A minibinder against a Burkholderia PsiF repeat

We began with a 92-residue minibinder that laid its fourth strand alongside a strand of the target, a PsiF repeat from Burkholderia, and rested its helix against a target helix.

The target: MTIVTRNACRLIRLAVVAGFASLAAAPAAHAAKISQEGRCSIKENAPADPCKADRGLSATGVSPGKSHDACTAAKKLARENLEGLVSNKKCMAYTDCSKPCKVIESQ

The starting binder: MEEVVLEEREDYTIRERLYILEEGGRIVAKAELVLERRAGDDVARTSWSKKVPAKDEAEARELGRRWTREAAERQRDGIRRQVERFKEEARQ

Predicted complex (target, then binder):
């Protein structure tokens, strides 16, 4: 086959210099980077004393990948970010992270 | 939606976003603080948000913006740590 390929077999016979053209990947459609966003919130039904100020507070976390492990890591980060903002850390007992992760594509 | 850049640096941007919503016939401010971290080609966004009931749209804006500015103050050290960690991870 004499197609203009980056197959080195024929080109090597003609050149001593390492002028091998690797197969230039056709410009791969750049797959957008995939990550997942987890979200954790303080439940609206958390006790008013002491959690009134923290009710409905929400935070996110992001982890690369499509896998379930990426979603789990994203939720762990979301929980950490939420804990950094609550007024009373006891209110972390009322955290809800049950929403499915959101897939994020970035370029 | 209303958006303001609170702080911008080479390696991160902090934005406030405000949504005026109606839920169950009541006005609600959804206030959101967004941290965008950058290191080389890598970008990651983290947000904190809260819904704040309000009697009208003007109060919703006041309470929502107050919340985001206070959240930004409270998260200052945490944001700094997240930015530095992101840069460290990007080097690996």

Binder S47 and S49 paired backbone to backbone with target T60 and S58, while binder K50 hydrogen-bonded to the backbone of target A53 and R55. Binder W48, W67, A71, R74 and Q75 gathered around target L85. Farther out, binder Q82 hydrogen-bonded to target N81, and binder D42 formed a salt bridge with target K33.

Every structure and outcome here came from computer prediction, with nothing measured in a lab. Each step edited the baseline, the best binder up to that point.

The first variant, with R to G at position 45 and K to E at position 50, was predicted to engage the target far less strongly than the baseline. No reliable pose emerged. Glutamate cannot donate hydrogen bonds to backbone carbonyls as lysine can, and glycine tends to destabilize strands, so either edit could have been responsible.

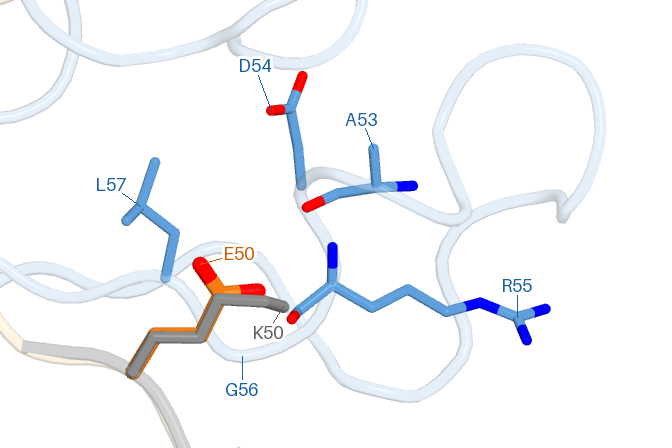
K to E at position 50, overlaid on the earlier pose near target A53, R55 and L57, with the old side chain gray, the new one orange and target residues blue. Dashes in these pictures mark polar contacts in a single prediction; only those that persist from model to model count as bonds in the text.

For R to W at position 45 with W to M at position 48, the computed verdict was strongly unfavorable. Position 45 only grazed the target either way. Methionine at 48 still lay against target N81 and L85, but lost the ring's contact with A59 and its hydrogen bond to the N81 backbone.

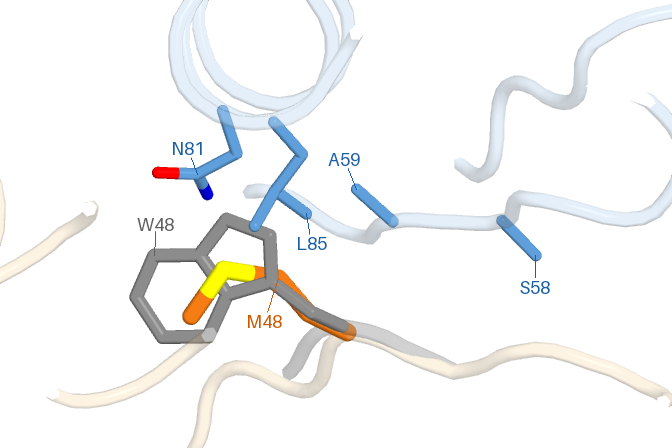
W to M at position 48, with target A59, N81 and L85.

Introducing A to L at position 71 and Q to L at position 82 sharply lowered predicted binding. Leucine at 82 could not hydrogen-bond to target N81. Leucine at 71 still touched target L85, but binder W67 no longer did, and R74 lost its bond to that backbone, suggesting crowding. The salt bridge to target K33 also disappeared.

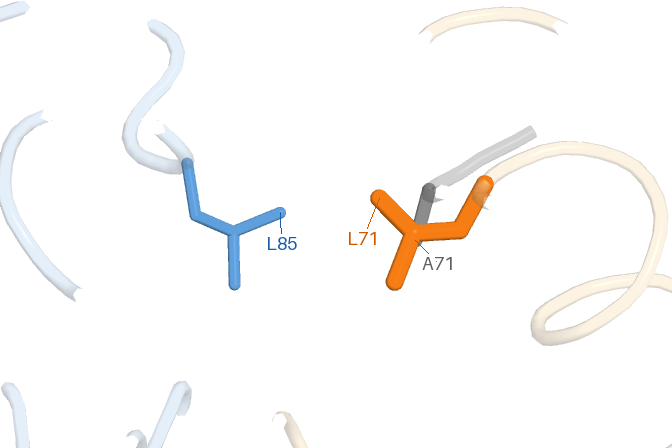
A to L at position 71, with target L85.

Next came D to N at position 41 and R to W at position 45. The modelled result was a large loss. Loop residue 41 went from brushing target K33 to brushing Q107, and residue 45 still only skimmed target T60 and V62. Such faint contacts did not explain the drop.

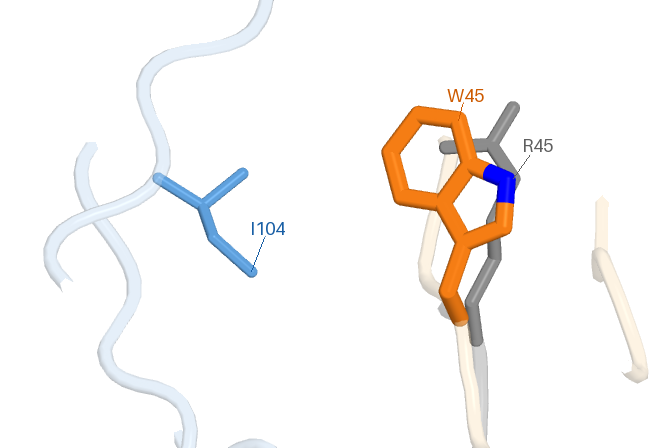
R to W at position 45, with target I104.

T to V at position 46, together with E to M at position 89, seemed to enhance affinity in the model. Threonine had hardly reached the target, whereas valine settled against target T60, G61 and V62, although binder S47 lost a hydrogen bond to T60. Trading a hydroxyl for a methyl plausibly suited that patch. Position 89 made no lasting contact, but its contribution could not be separated. Both edits entered the baseline.

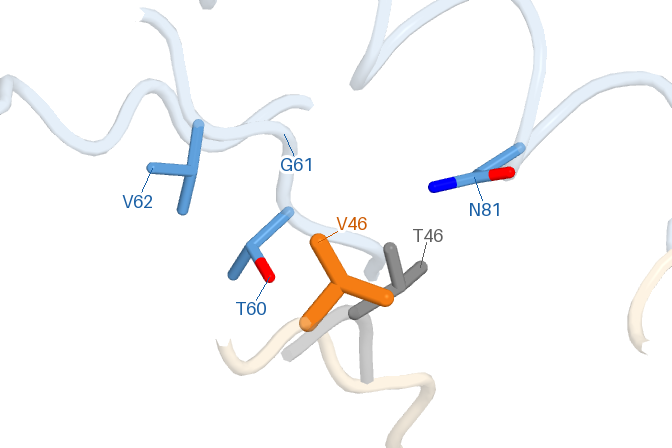
T to V at position 46, with target T60, G61, V62 and N81.

The variant with D to Q at position 42 and S to T at position 47 was predicted to engage the target much less strongly than this baseline. Uncharged glutamine gave up the salt bridge to target K33. Threonine kept the backbone pairing, but the pose shifted and binder V46 slid off target T60 and G61 toward N81.

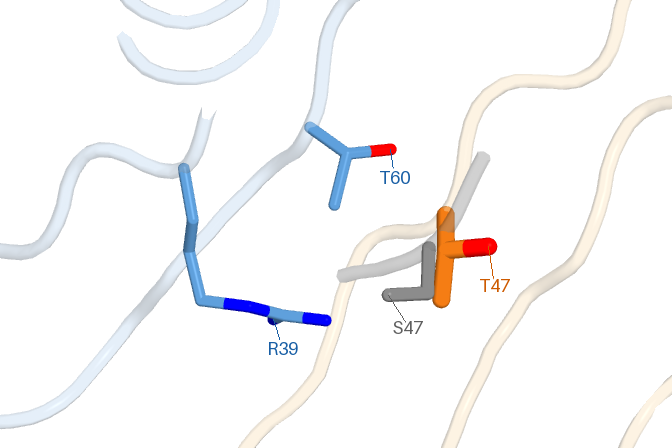
S to T at position 47, with target R39 and T60.

Looking at D to G at position 41 and Q to N at position 82, the predicted verdict was unfavorable. Glycine dropped a faint contact with target K33, while the shorter amide at 82 still reached target N81. Binder R85 gained a salt bridge to target E80, and binder Q75 lost its bond to the target G84 backbone. Neither edit could be singled out.

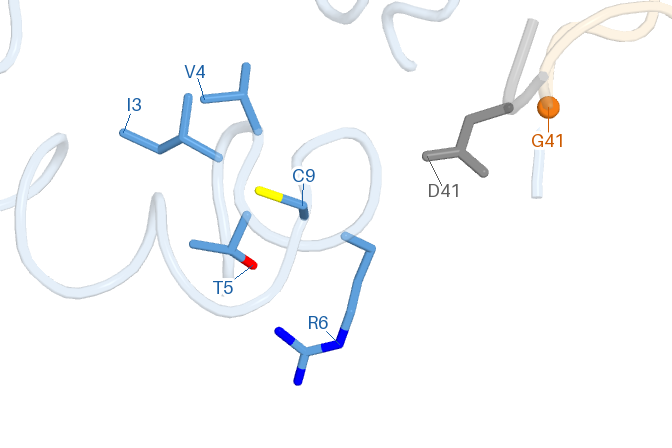
D to G at position 41, with target I3, V4, T5, R6 and C9.

Introducing S to T at position 47 with R to E at position 80 lowered computed binding. Position 80 had no stable contact before or after. Again the pose moved and binder V46 left target T60 and G61, and this time binder W48 also left target A59. The repetition suggested that threonine's extra methyl disturbed how the strands sat together.

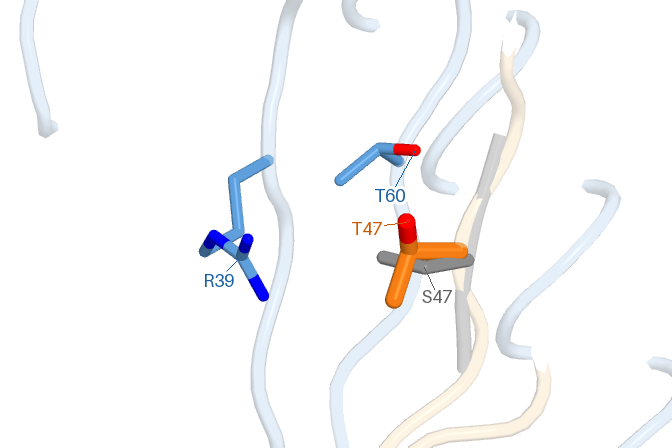
S to T at position 47, beside target R39 and T60.

We then had V to I at position 46 and R to Y at position 74. The prediction was a heavy loss. In a shifted pose, the larger isoleucine touched target N81 in place of T60, G61 and V62. Tyrosine stayed against target L85 but lacked arginine's hydrogen bonds to the L85 and V86 backbone, and the salt bridge to K33 vanished.

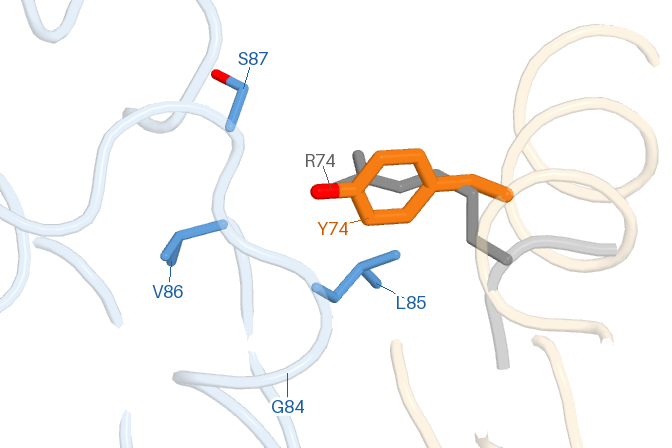
R to Y at position 74, with target G84, L85, V86 and S87.

K to Y at position 50, with A to F at position 71, appeared to diminish predicted affinity greatly. The model found no dependable arrangement, leaving no new contacts to inspect. One ring replaced the lysine that bonded to target A53 and R55, and the other may have been too bulky beside target L85.

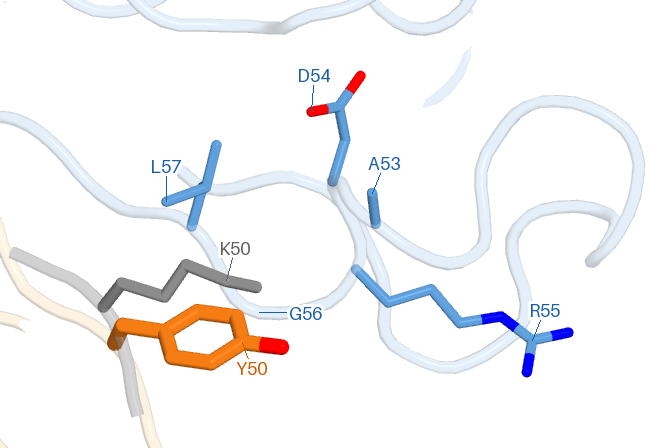
K to Y at position 50, with target A53, R55 and L57.

The variant carrying D to F at position 42 and K to Y at position 50 was modelled as engaging the target far more weakly than the baseline. Phenylalanine leaned on target K33 without pairing with its charge. Tyrosine covered target G56 and L57 and kept the bond to A53, but lost the one to R55. Added ring contact apparently did not make up for the polar interactions.

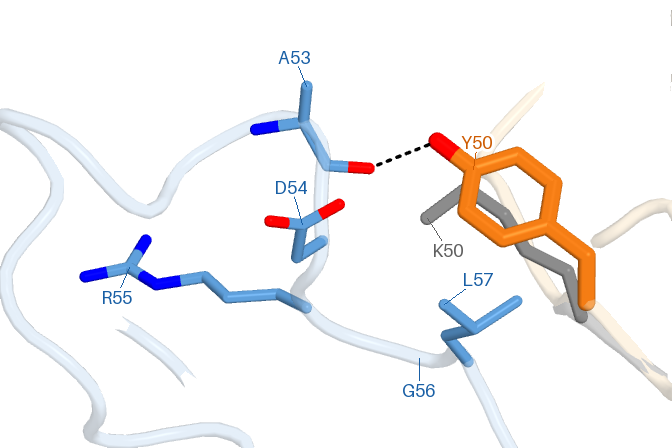
K to Y at position 50, beside target A53, R55, G56 and L57.

For D to Y at position 42 and A to Q at position 71, the computed verdict was again strongly unfavorable. Tyrosine likewise traded the salt bridge for simple contact with target K33. Glutamine touched target L85, but binder W48 lost its hold on target A59 and the N81 backbone, and binder K50 its bond to R55. Every larger residue at 71 had accompanied a steep drop, hinting at limited room, though none was tested alone.

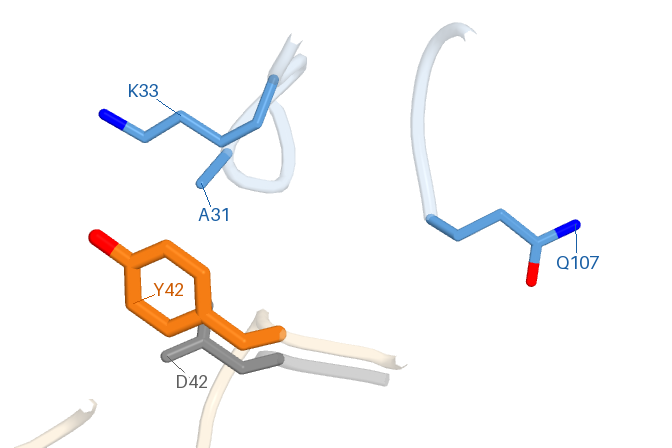
D to Y at position 42, with target A31, K33 and Q107.

Introducing S to T at position 49 and T to M at position 68 reduced predicted binding. Threonine at 49 kept the pairing with target S58 and added a hydrogen bond to R39, while position 68 stayed out of steady contact. The pose shifted and binder V46 lost target G61, perhaps outweighing the new bond.

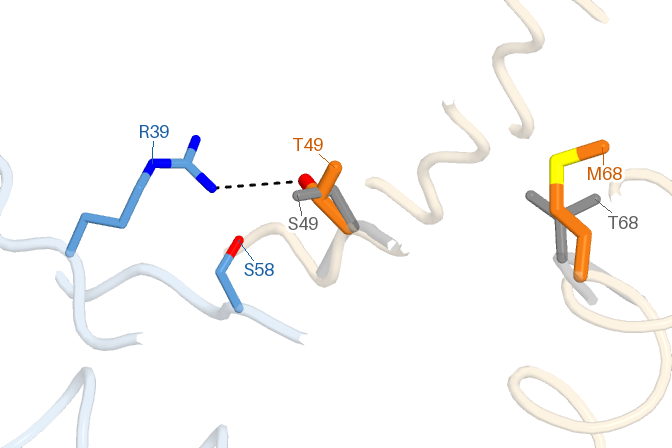
S to T at position 49 and T to M at position 68, with target R39 and S58.

Next were I to L at position 14 and Q to N at position 82. The modelled result was a gain. Position 14, on the second strand, had no steady target contact, and asparagine preserved the bond to target N81. The binder resettled, with V43 making a backbone hydrogen bond to target S35 and nestling against E105 and S106. The salt bridge to K33 went, as did the contact of binder W48 with target A59 and its bond to N81, so these were evidently dispensable in this pose. Asparagine had earlier been part of a loss, so the gain may have depended on leucine or on the combination. Both edits joined the baseline.

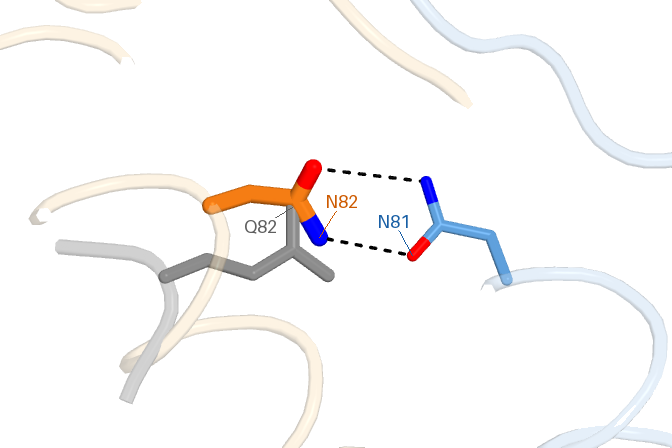
Q to N at position 82, with target N81.

K to R at position 30, with D to N at position 42, seemed to leave predicted affinity about intact. Position 30 remained a positive charge near the positive target R39. Residue 42 now lay against target I104, where asparagine added a hydrogen bond to the E105 backbone. With no salt bridge left to lose, its charge apparently mattered little. The baseline stayed unchanged.

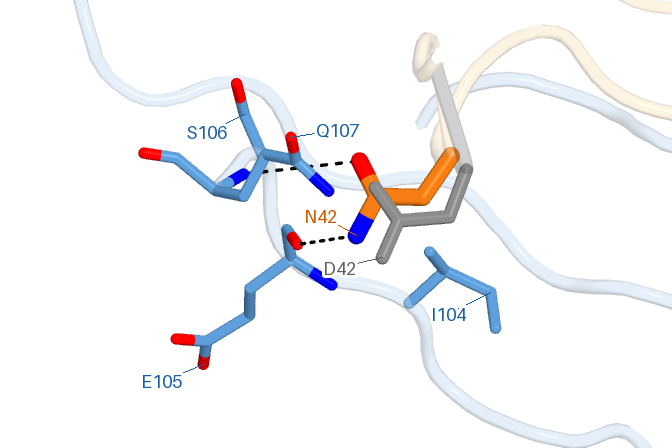
D to N at position 42, with target I104, E105 and S106.

The variant with R to H at position 45 and N to F at position 82 was predicted to engage the target much less strongly than the baseline. Histidine merely brushed target V62. Phenylalanine could not hydrogen-bond to target N81, and as the pose moved, binder V43 lost target S35, E105 and S106.

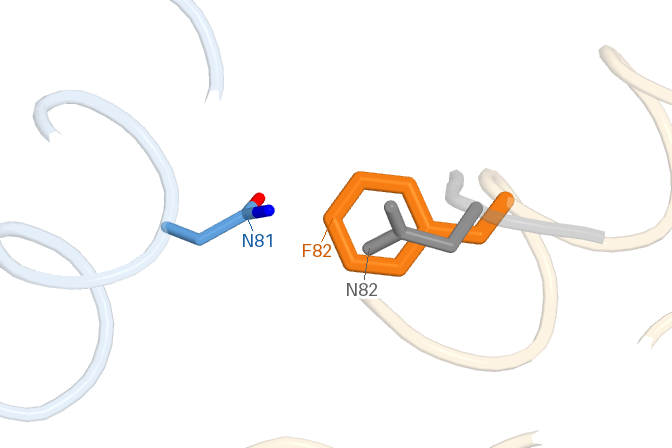
N to F at position 82 beside target N81, with the old binder overlaid on the new pose.

The best design was therefore the one carrying leucine at 14, valine at 46, asparagine at 82 and methionine at 89. Its interface was confidently predicted, and it ranked far above the start.

The final binder: MEEVVLEEREDYTLRERLYILEEGGRIVAKAELVLERRAGDDVARVSWSKKVPAKDEAEARELGRRWTREAAERQRDGIRRNVERFKEMARQ

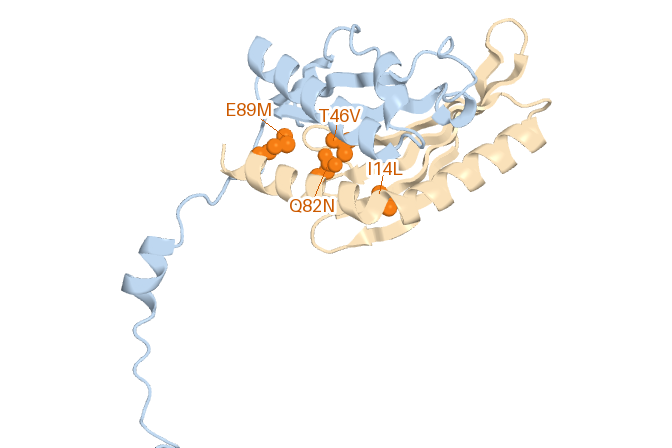
The final complex, with the target pale blue, the binder pale orange and side chains that differ from the start as orange spheres.

So what did this target want? With edits always paired, the lessons remain inferences. The predictions favored a binder strand paired with target G56, S58 and T60, carrying valine at 46 against T60, G61 and V62, small serines at 47 and 49, and lysine at 50 reaching the A53 backbone. Around target L85, they favored tryptophans at 48 and 67, alanine at 71, arginine at 74 and glutamine at 75. They also favored an amide at 82 for target N81. At the edges of the best model, binder V43 met target K33, S35 and I104 to S106, binder R85 paired with target E80, and binder M89 rested on target V62 and P64.

The predictions argued against enlarging binder positions 46, 47, 49 or 71, placing rings at 42 or 50, putting acid at 50, or making 82 hydrophobic. They also favored keeping binder R45, since every replacement accompanied a large loss, for reasons its slight contacts never revealed.